A phenylalanine on a β-strand, with a tryptophan in a nearby loop, gave this site on the inorganic pyrophosphatase of Buchnera aphidicola subsp. Baizongia pistaciae its aromatic character. A 66-residue minibinder faced it with two helices. All structures and binding outcomes described here were predicted by computer, and none was measured in an experiment.

Target sequence: MTLNTVLSGKNIPEDIYVIIEISAHSNPIKYEVNKDLGLLFVDRFIPVPMFYPCNYGFINKTKSNDGDPLDVLVHTPYPILPGSIIRCKPIGVLNMFDESGEDYKIIAIPHPKVCLEYSSINDICHLSPTLKQQIIHFFKHYKNLENNKWVKIIGWENKKNAEKIILSACEKFHK

Starting binder: RSEEFNGALRAIIQLAYRKKDALSPEQKRRVIDILYEWALEKAGDDGEIRREADRVYREALRKVRQ

In silico complex, binder last:
């Protein structure tokens, strides 16, 4: 697999492609795509007895403030096989800081052409309160047993802000 | 929490990243902890958070260097 041909989306920022690295509800093995090899590397085993709350991956051909591609959580009816690409629409973003600086987690759902179950979800306020709490809980604590790693949660931002962040990350990549 | 509070909280944490004081990773974590907890106590006083950010940072800096 070569990442060079994977686009950021069909119509940025509203219609994005997410490359999944970590399946929803999986043990906290931090898989990362190696861009040169197009394969998943095991970065580390995170030593907490927790599960990822959603599928976790990134939007290709983006650059966030830390130089890495923009991270995305994808809420789906079933866990997605790592290495898959899924067409999504963004609905919001969780803003936080970690030991490396400001960090954004885009929240997305499958595009209607992939899944019709989420037609009532158009923005972060429509996402289940319990799911939002689980996402915050995971990121707040998943580094607790690692040396010199930490997270400070800032809060949720809406779809409009998520789209601005996606556009900015795409622009940053193409500079 | 409100968007205004989130913005103020973000700003005070960003201040710590913009400062160029020499800090170990542990000292930086402790400064961030102090700022974050202080801002949470001041929730609802977003203007105060922004106005006092530099002072609270300097106080935190002194604490972690003791």
């Amino acid at each position: 697999m070569t990442l060079n041909t994977v686009l950021s989306g069909k119509n940025i920022p509203e219609d994005i492609y997410v490359i999944i690295e970590i399946s929803a509800h999986s043990n906290p093995i931090k898989y990362e795509v190696n861009k040169d090899l197009g394969l998943l590397f095991v970065d580390r085993f995170i030593p907490v007895p927790m599960f990822y709350p959603c599928n976790y991956g990134f939007i290709n051909k983006t650059k966030s403030n830390d130089g890495d591609p923009l991270d995305v959580l994808v809420h789906t009816p079933y866990p997605i096989l790592p290495g898959s690409i899924i067409r999504c629409k963004p609905i919001g973003v969780l803003n936080m800081f970690d030991e490396s600086g400001e960090d954004y987690k885009i929240i997305a759902i499958p595009h209607p052409k992939v899944c019709l179950e989420y037609s009532s979800i158009n923005d972060i306020c429509h996402l289940s309160p319990t799911l939002k709490q689980q996402i915050i809980h995971f990121f707040k604590h998943y580094k607790n047993l690692e040396n010199n790693k930490w997270v400070k949660i800032i809060g949720w931002e809406n779809k409009k802000n998520a789209e601005k962040i996606i556009l900015s990350a795409c622009e940053k990549f193409h500079k | 929490r409100s968007e205004e509070f989130n913005g103020a909280l973000r700003a005070i944490i960003q201040l710590a990243y913009r400062k160029k004081d020499a800090l170990s990773p542990e000292q930086k974590r402790r400064v961030i902890d102090i700022l974050y907890e202080w801002a949470l106590e001041k929730a609802g006083d977003d203007g105060e958070i922004r106005r006092e950010a530099d002072r609270v940072y300097r106080e935190a800096l002194r604490k972690v260097r003791q």

At the start, the binder's first helix lay over target residues F97, E102 and I154, while its second met target W150, K152 and I153. Each substitution was made in the working design, meaning the best so far, and compared with it.

The first design, N6F, came out behind in the prediction. In helix 1, the asparagine had rested against target I154, whereas the phenylalanine lay against target G155. A bulky ring may have suited this spot poorly, and N6 stayed.

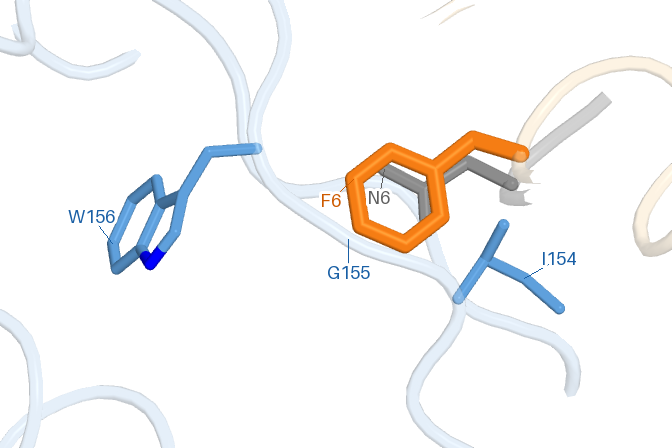
N6F beside target I154, G155 and W156, with the old side chain in gray, the new one in orange and target residues in blue. Each close-up shows one of several predicted models, with close polar atoms joined by dashes; some don't hold up in repeat predictions, and the text doesn't count them.

With Q14R, computed binding went up slightly, giving a new working design. This helix 1 position still leaned on target F97, but its hydrogen bond to target E102 became a salt bridge, and it added a hydrogen bond to target Y104. Pairing opposite charges plausibly supplied the small gain.

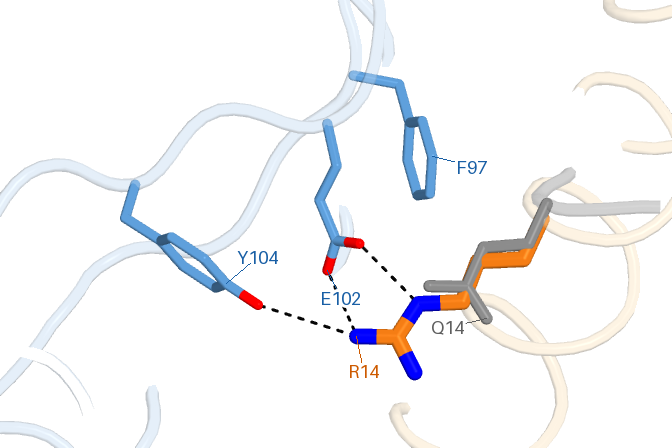
Q14R with target F97, E102 and Y104.

R14K was predicted to destabilize the complex. Lysine kept the positive charge and the contact with target F97, but lost the links to E102 and Y104. Among other shifts, binder R10 gave up a salt bridge with target E157. Charge alone was apparently insufficient without a side chain that engaged E102, so R14 was retained.

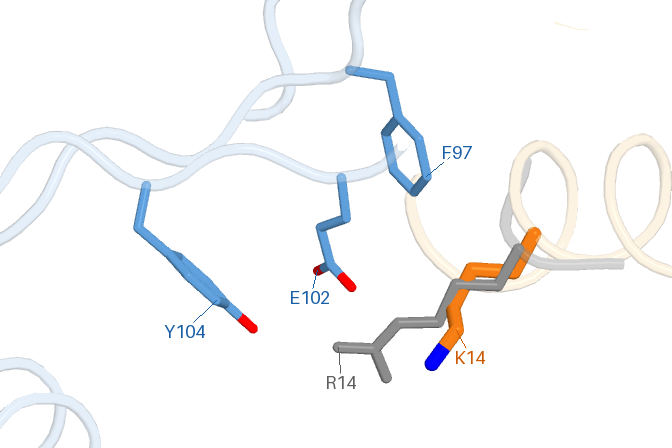
R14K with target F97, E102 and Y104.

P25K, in helix 2, came out slightly ahead in the prediction and was carried forward. Neither residue touched the target steadily, although binder Y36 gained a contact with target I153. The contacts offered no direct explanation; replacing proline may have subtly altered the helix.

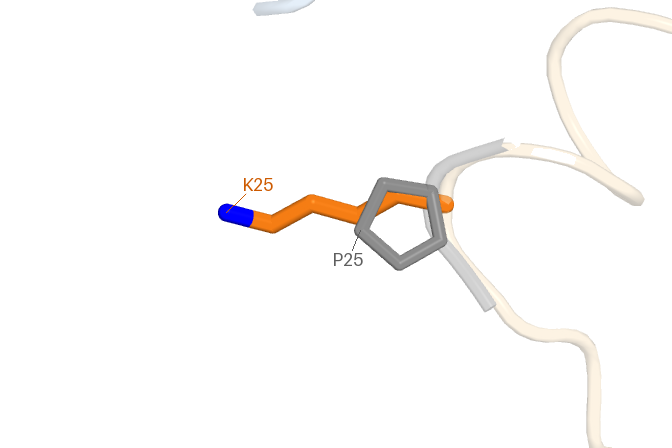
P25K, with no target residue near enough to be drawn.

R29Q left computed binding about where it was. Glutamine lay against target W150 from helix 2 just as arginine had, suggesting that this contact did not require a positive charge. The working design kept R29.

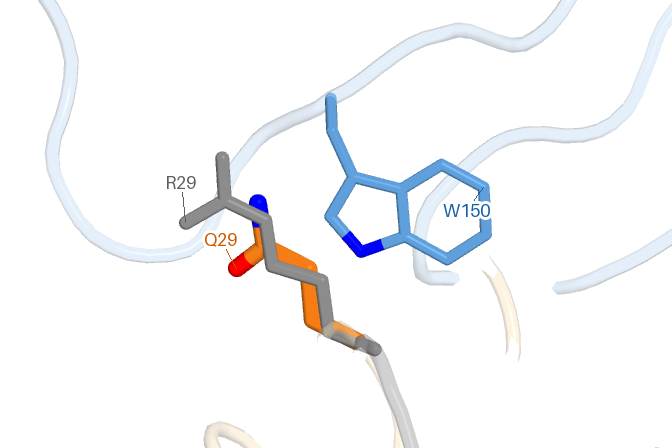
R29Q beside target W150.

Y17N fell far behind in the prediction and was discarded. From helix 1, the tyrosine had nestled against target F97 and G101 and hydrogen-bonded to the backbone of target D98. Asparagine only grazed F97, and the salt bridge from binder R10 to target E102 also disappeared. The short side chain probably could replace neither the ring's surface nor the hydroxyl's reach.

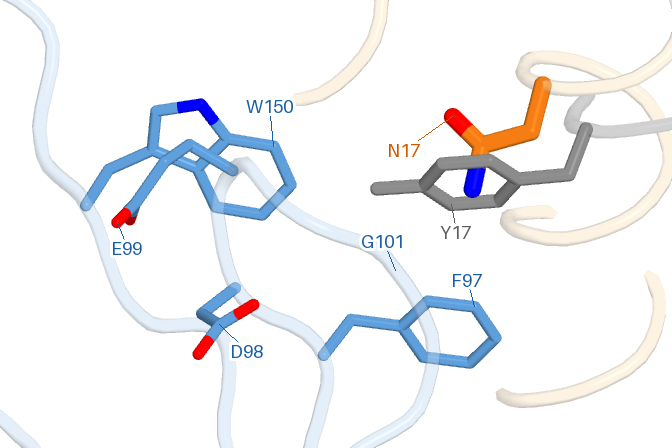
Y17N among target F97, D98, E99, G101 and W150.

I13M was predicted to stabilize the complex and became part of the working design. Methionine preserved this helix 1 position's contact with target F97 and extended to target K152, perhaps because a long, flexible, nonpolar chain could follow the surface between them. Elsewhere, target W150 gained a hydrogen bond from binder Y17 and a contact from K28 while losing one from I32, and binder K25 reached target N148.

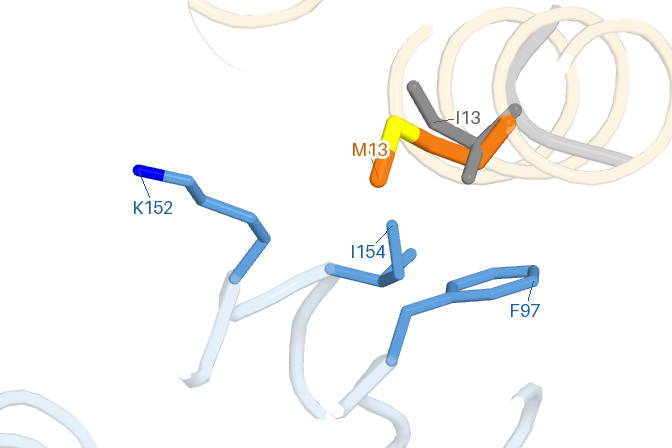
I13M with target F97, K152 and I154.

The N6I design came out level in the prediction and was not adopted. Like phenylalanine before it, isoleucine traded target I154 for G155. That trade alone was therefore unlikely to explain the N6F result, which may have owed more to the ring's size.

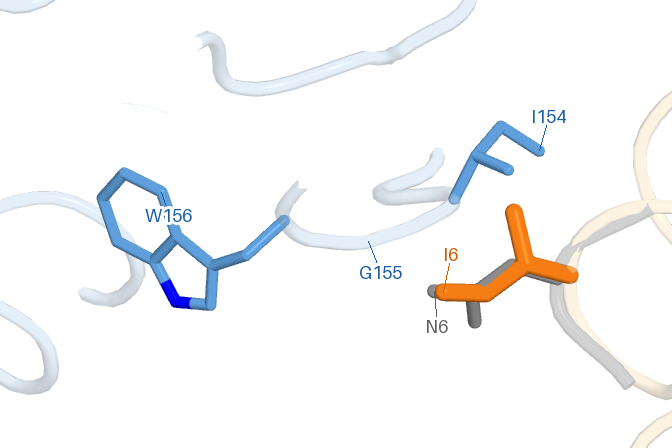
N6I beside target I154, G155 and W156.

With M13F, computed binding went down sharply. The ring touched target I154 as well as F97 and K152, but binder Y36 lost its contact with target K152 and its hydrogen bond to the I153 backbone. A rigid ring may have crowded the interface at the expense of helix 2. M13 remained.

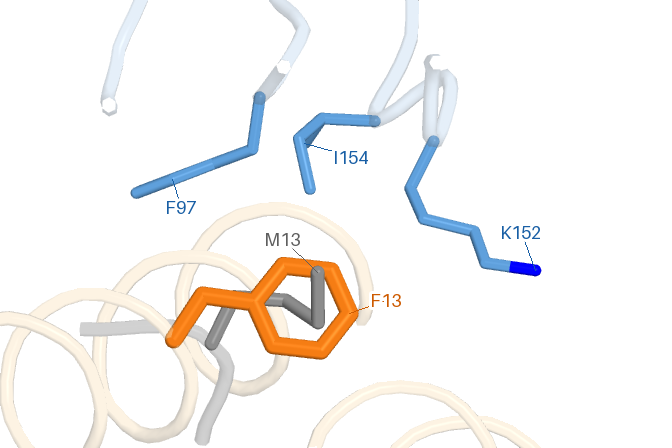
M13F with target F97, K152 and I154.

R29F was predicted to destabilize the complex, so R29 stayed. Phenylalanine still met target W150, but binder K28 lost touch with that tryptophan, and binder I32 with target K152. Since glutamine had been tolerated, the ring's shape seemed a likelier cause than the missing charge.

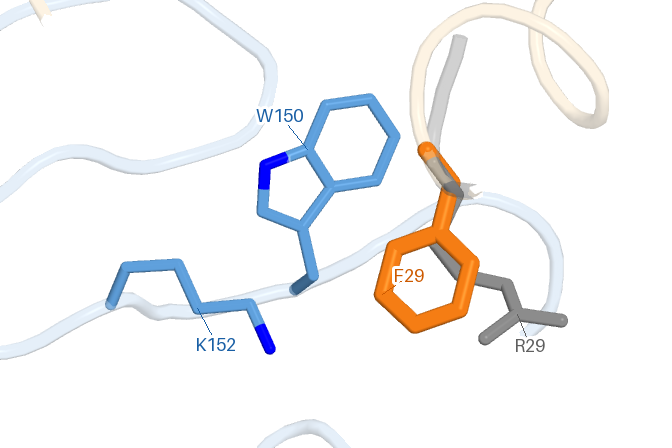
R29F beside target W150 and K152.

M13R put the design far behind in the prediction and was dropped. Methionine had lain against target F97 and K152, whereas the arginine variant could not be placed reliably, leaving its contacts uncertain. A positive charge was presumably unwelcome in a largely nonpolar spot beside a lysine.

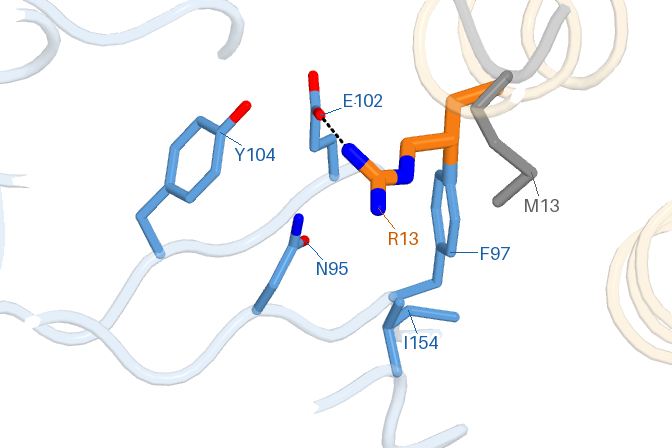
M13R, with the old binder laid onto the new pose, near target N95, F97, E102, Y104 and I154.

Computed binding hardly moved with Y36F, and the working design kept its tyrosine. Without the hydroxyl, this helix 2 residue lost its contact and backbone hydrogen bond with target I153, while the ring stayed against K152. Either that bond contributed little, or new hydrogen bonds from binder R1 to the backbone of target I153 and I154 compensated.

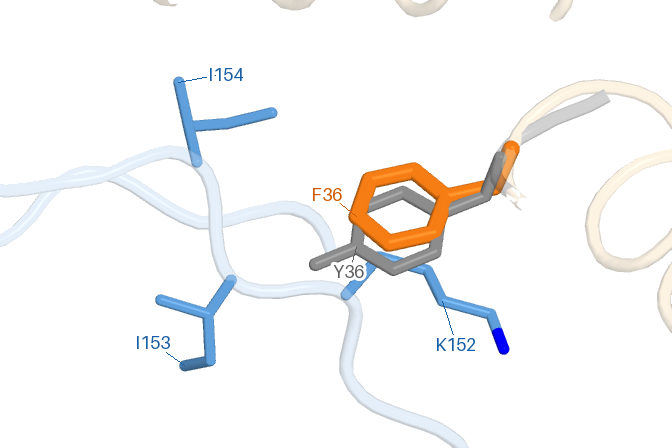
Y36F with target K152, I153 and I154.

R14Q, which restored the starting residue, came out roughly even in the prediction. Contact with target F97 persisted, and the salt bridge to E102 reverted to a hydrogen bond. R14 was kept, though its earlier advantage appeared marginal or dependent on the surrounding sequence.

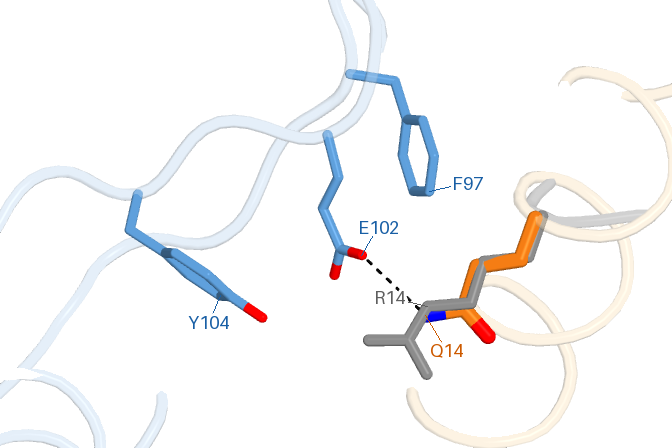
R14Q with target F97, E102 and Y104.

D33E made no appreciable difference to computed binding, and D33 stayed. Both acids formed a salt bridge from helix 2 to target K152, whose flexible side chain could probably accommodate either length.

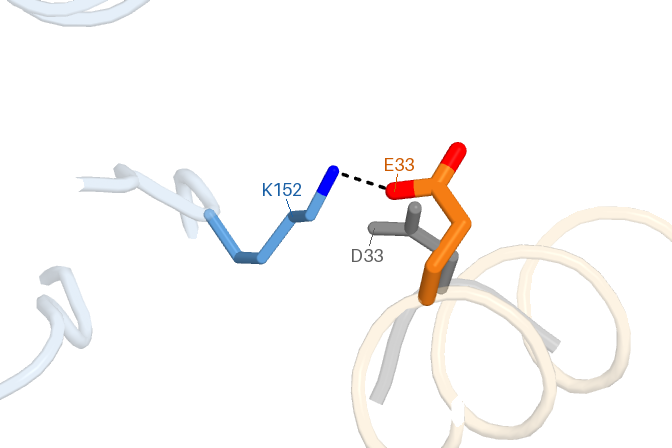
D33E beside target K152.

The best design overall combined I13M, Q14R and P25K. It came out far ahead of the start in the prediction, with a confidently modelled interface.

Final binder: RSEEFNGALRAIMRLAYRKKDALSKEQKRRVIDILYEWALEKAGDDGEIRREADRVYREALRKVRQ

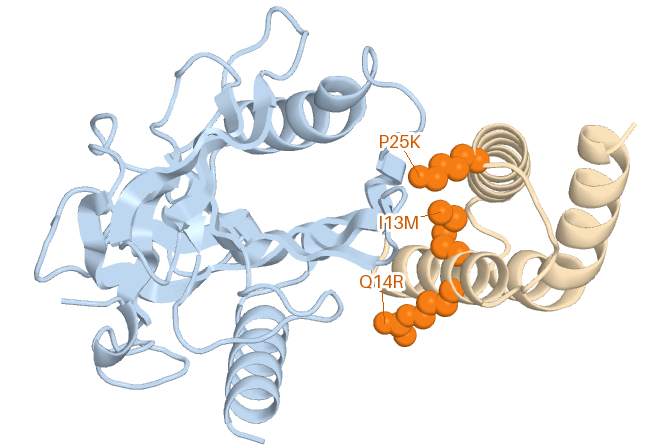
The whole final complex, with the target in pale blue, the binder in pale orange and the side chains changed by I13M, Q14R and P25K as orange spheres.

The predictions favored a binder that surrounded target F97 from helix 1. Position 13 did best with flexible, nonpolar methionine, and position 17 with a tyrosine that reached the target's D98 backbone and W150. Position 14 suited arginine or glutamine, either of which engaged target E102 alongside binder R10. On helix 2, the predictions accepted arginine or glutamine at 29 against target W150, and either acid at 33 and tyrosine or phenylalanine at 36 against target K152, with a slight preference for lysine over proline at 25. They argued most strongly against phenylalanine or arginine at 13 and a short asparagine at 17, and also against lysine at 14 and phenylalanine at 6 or 29.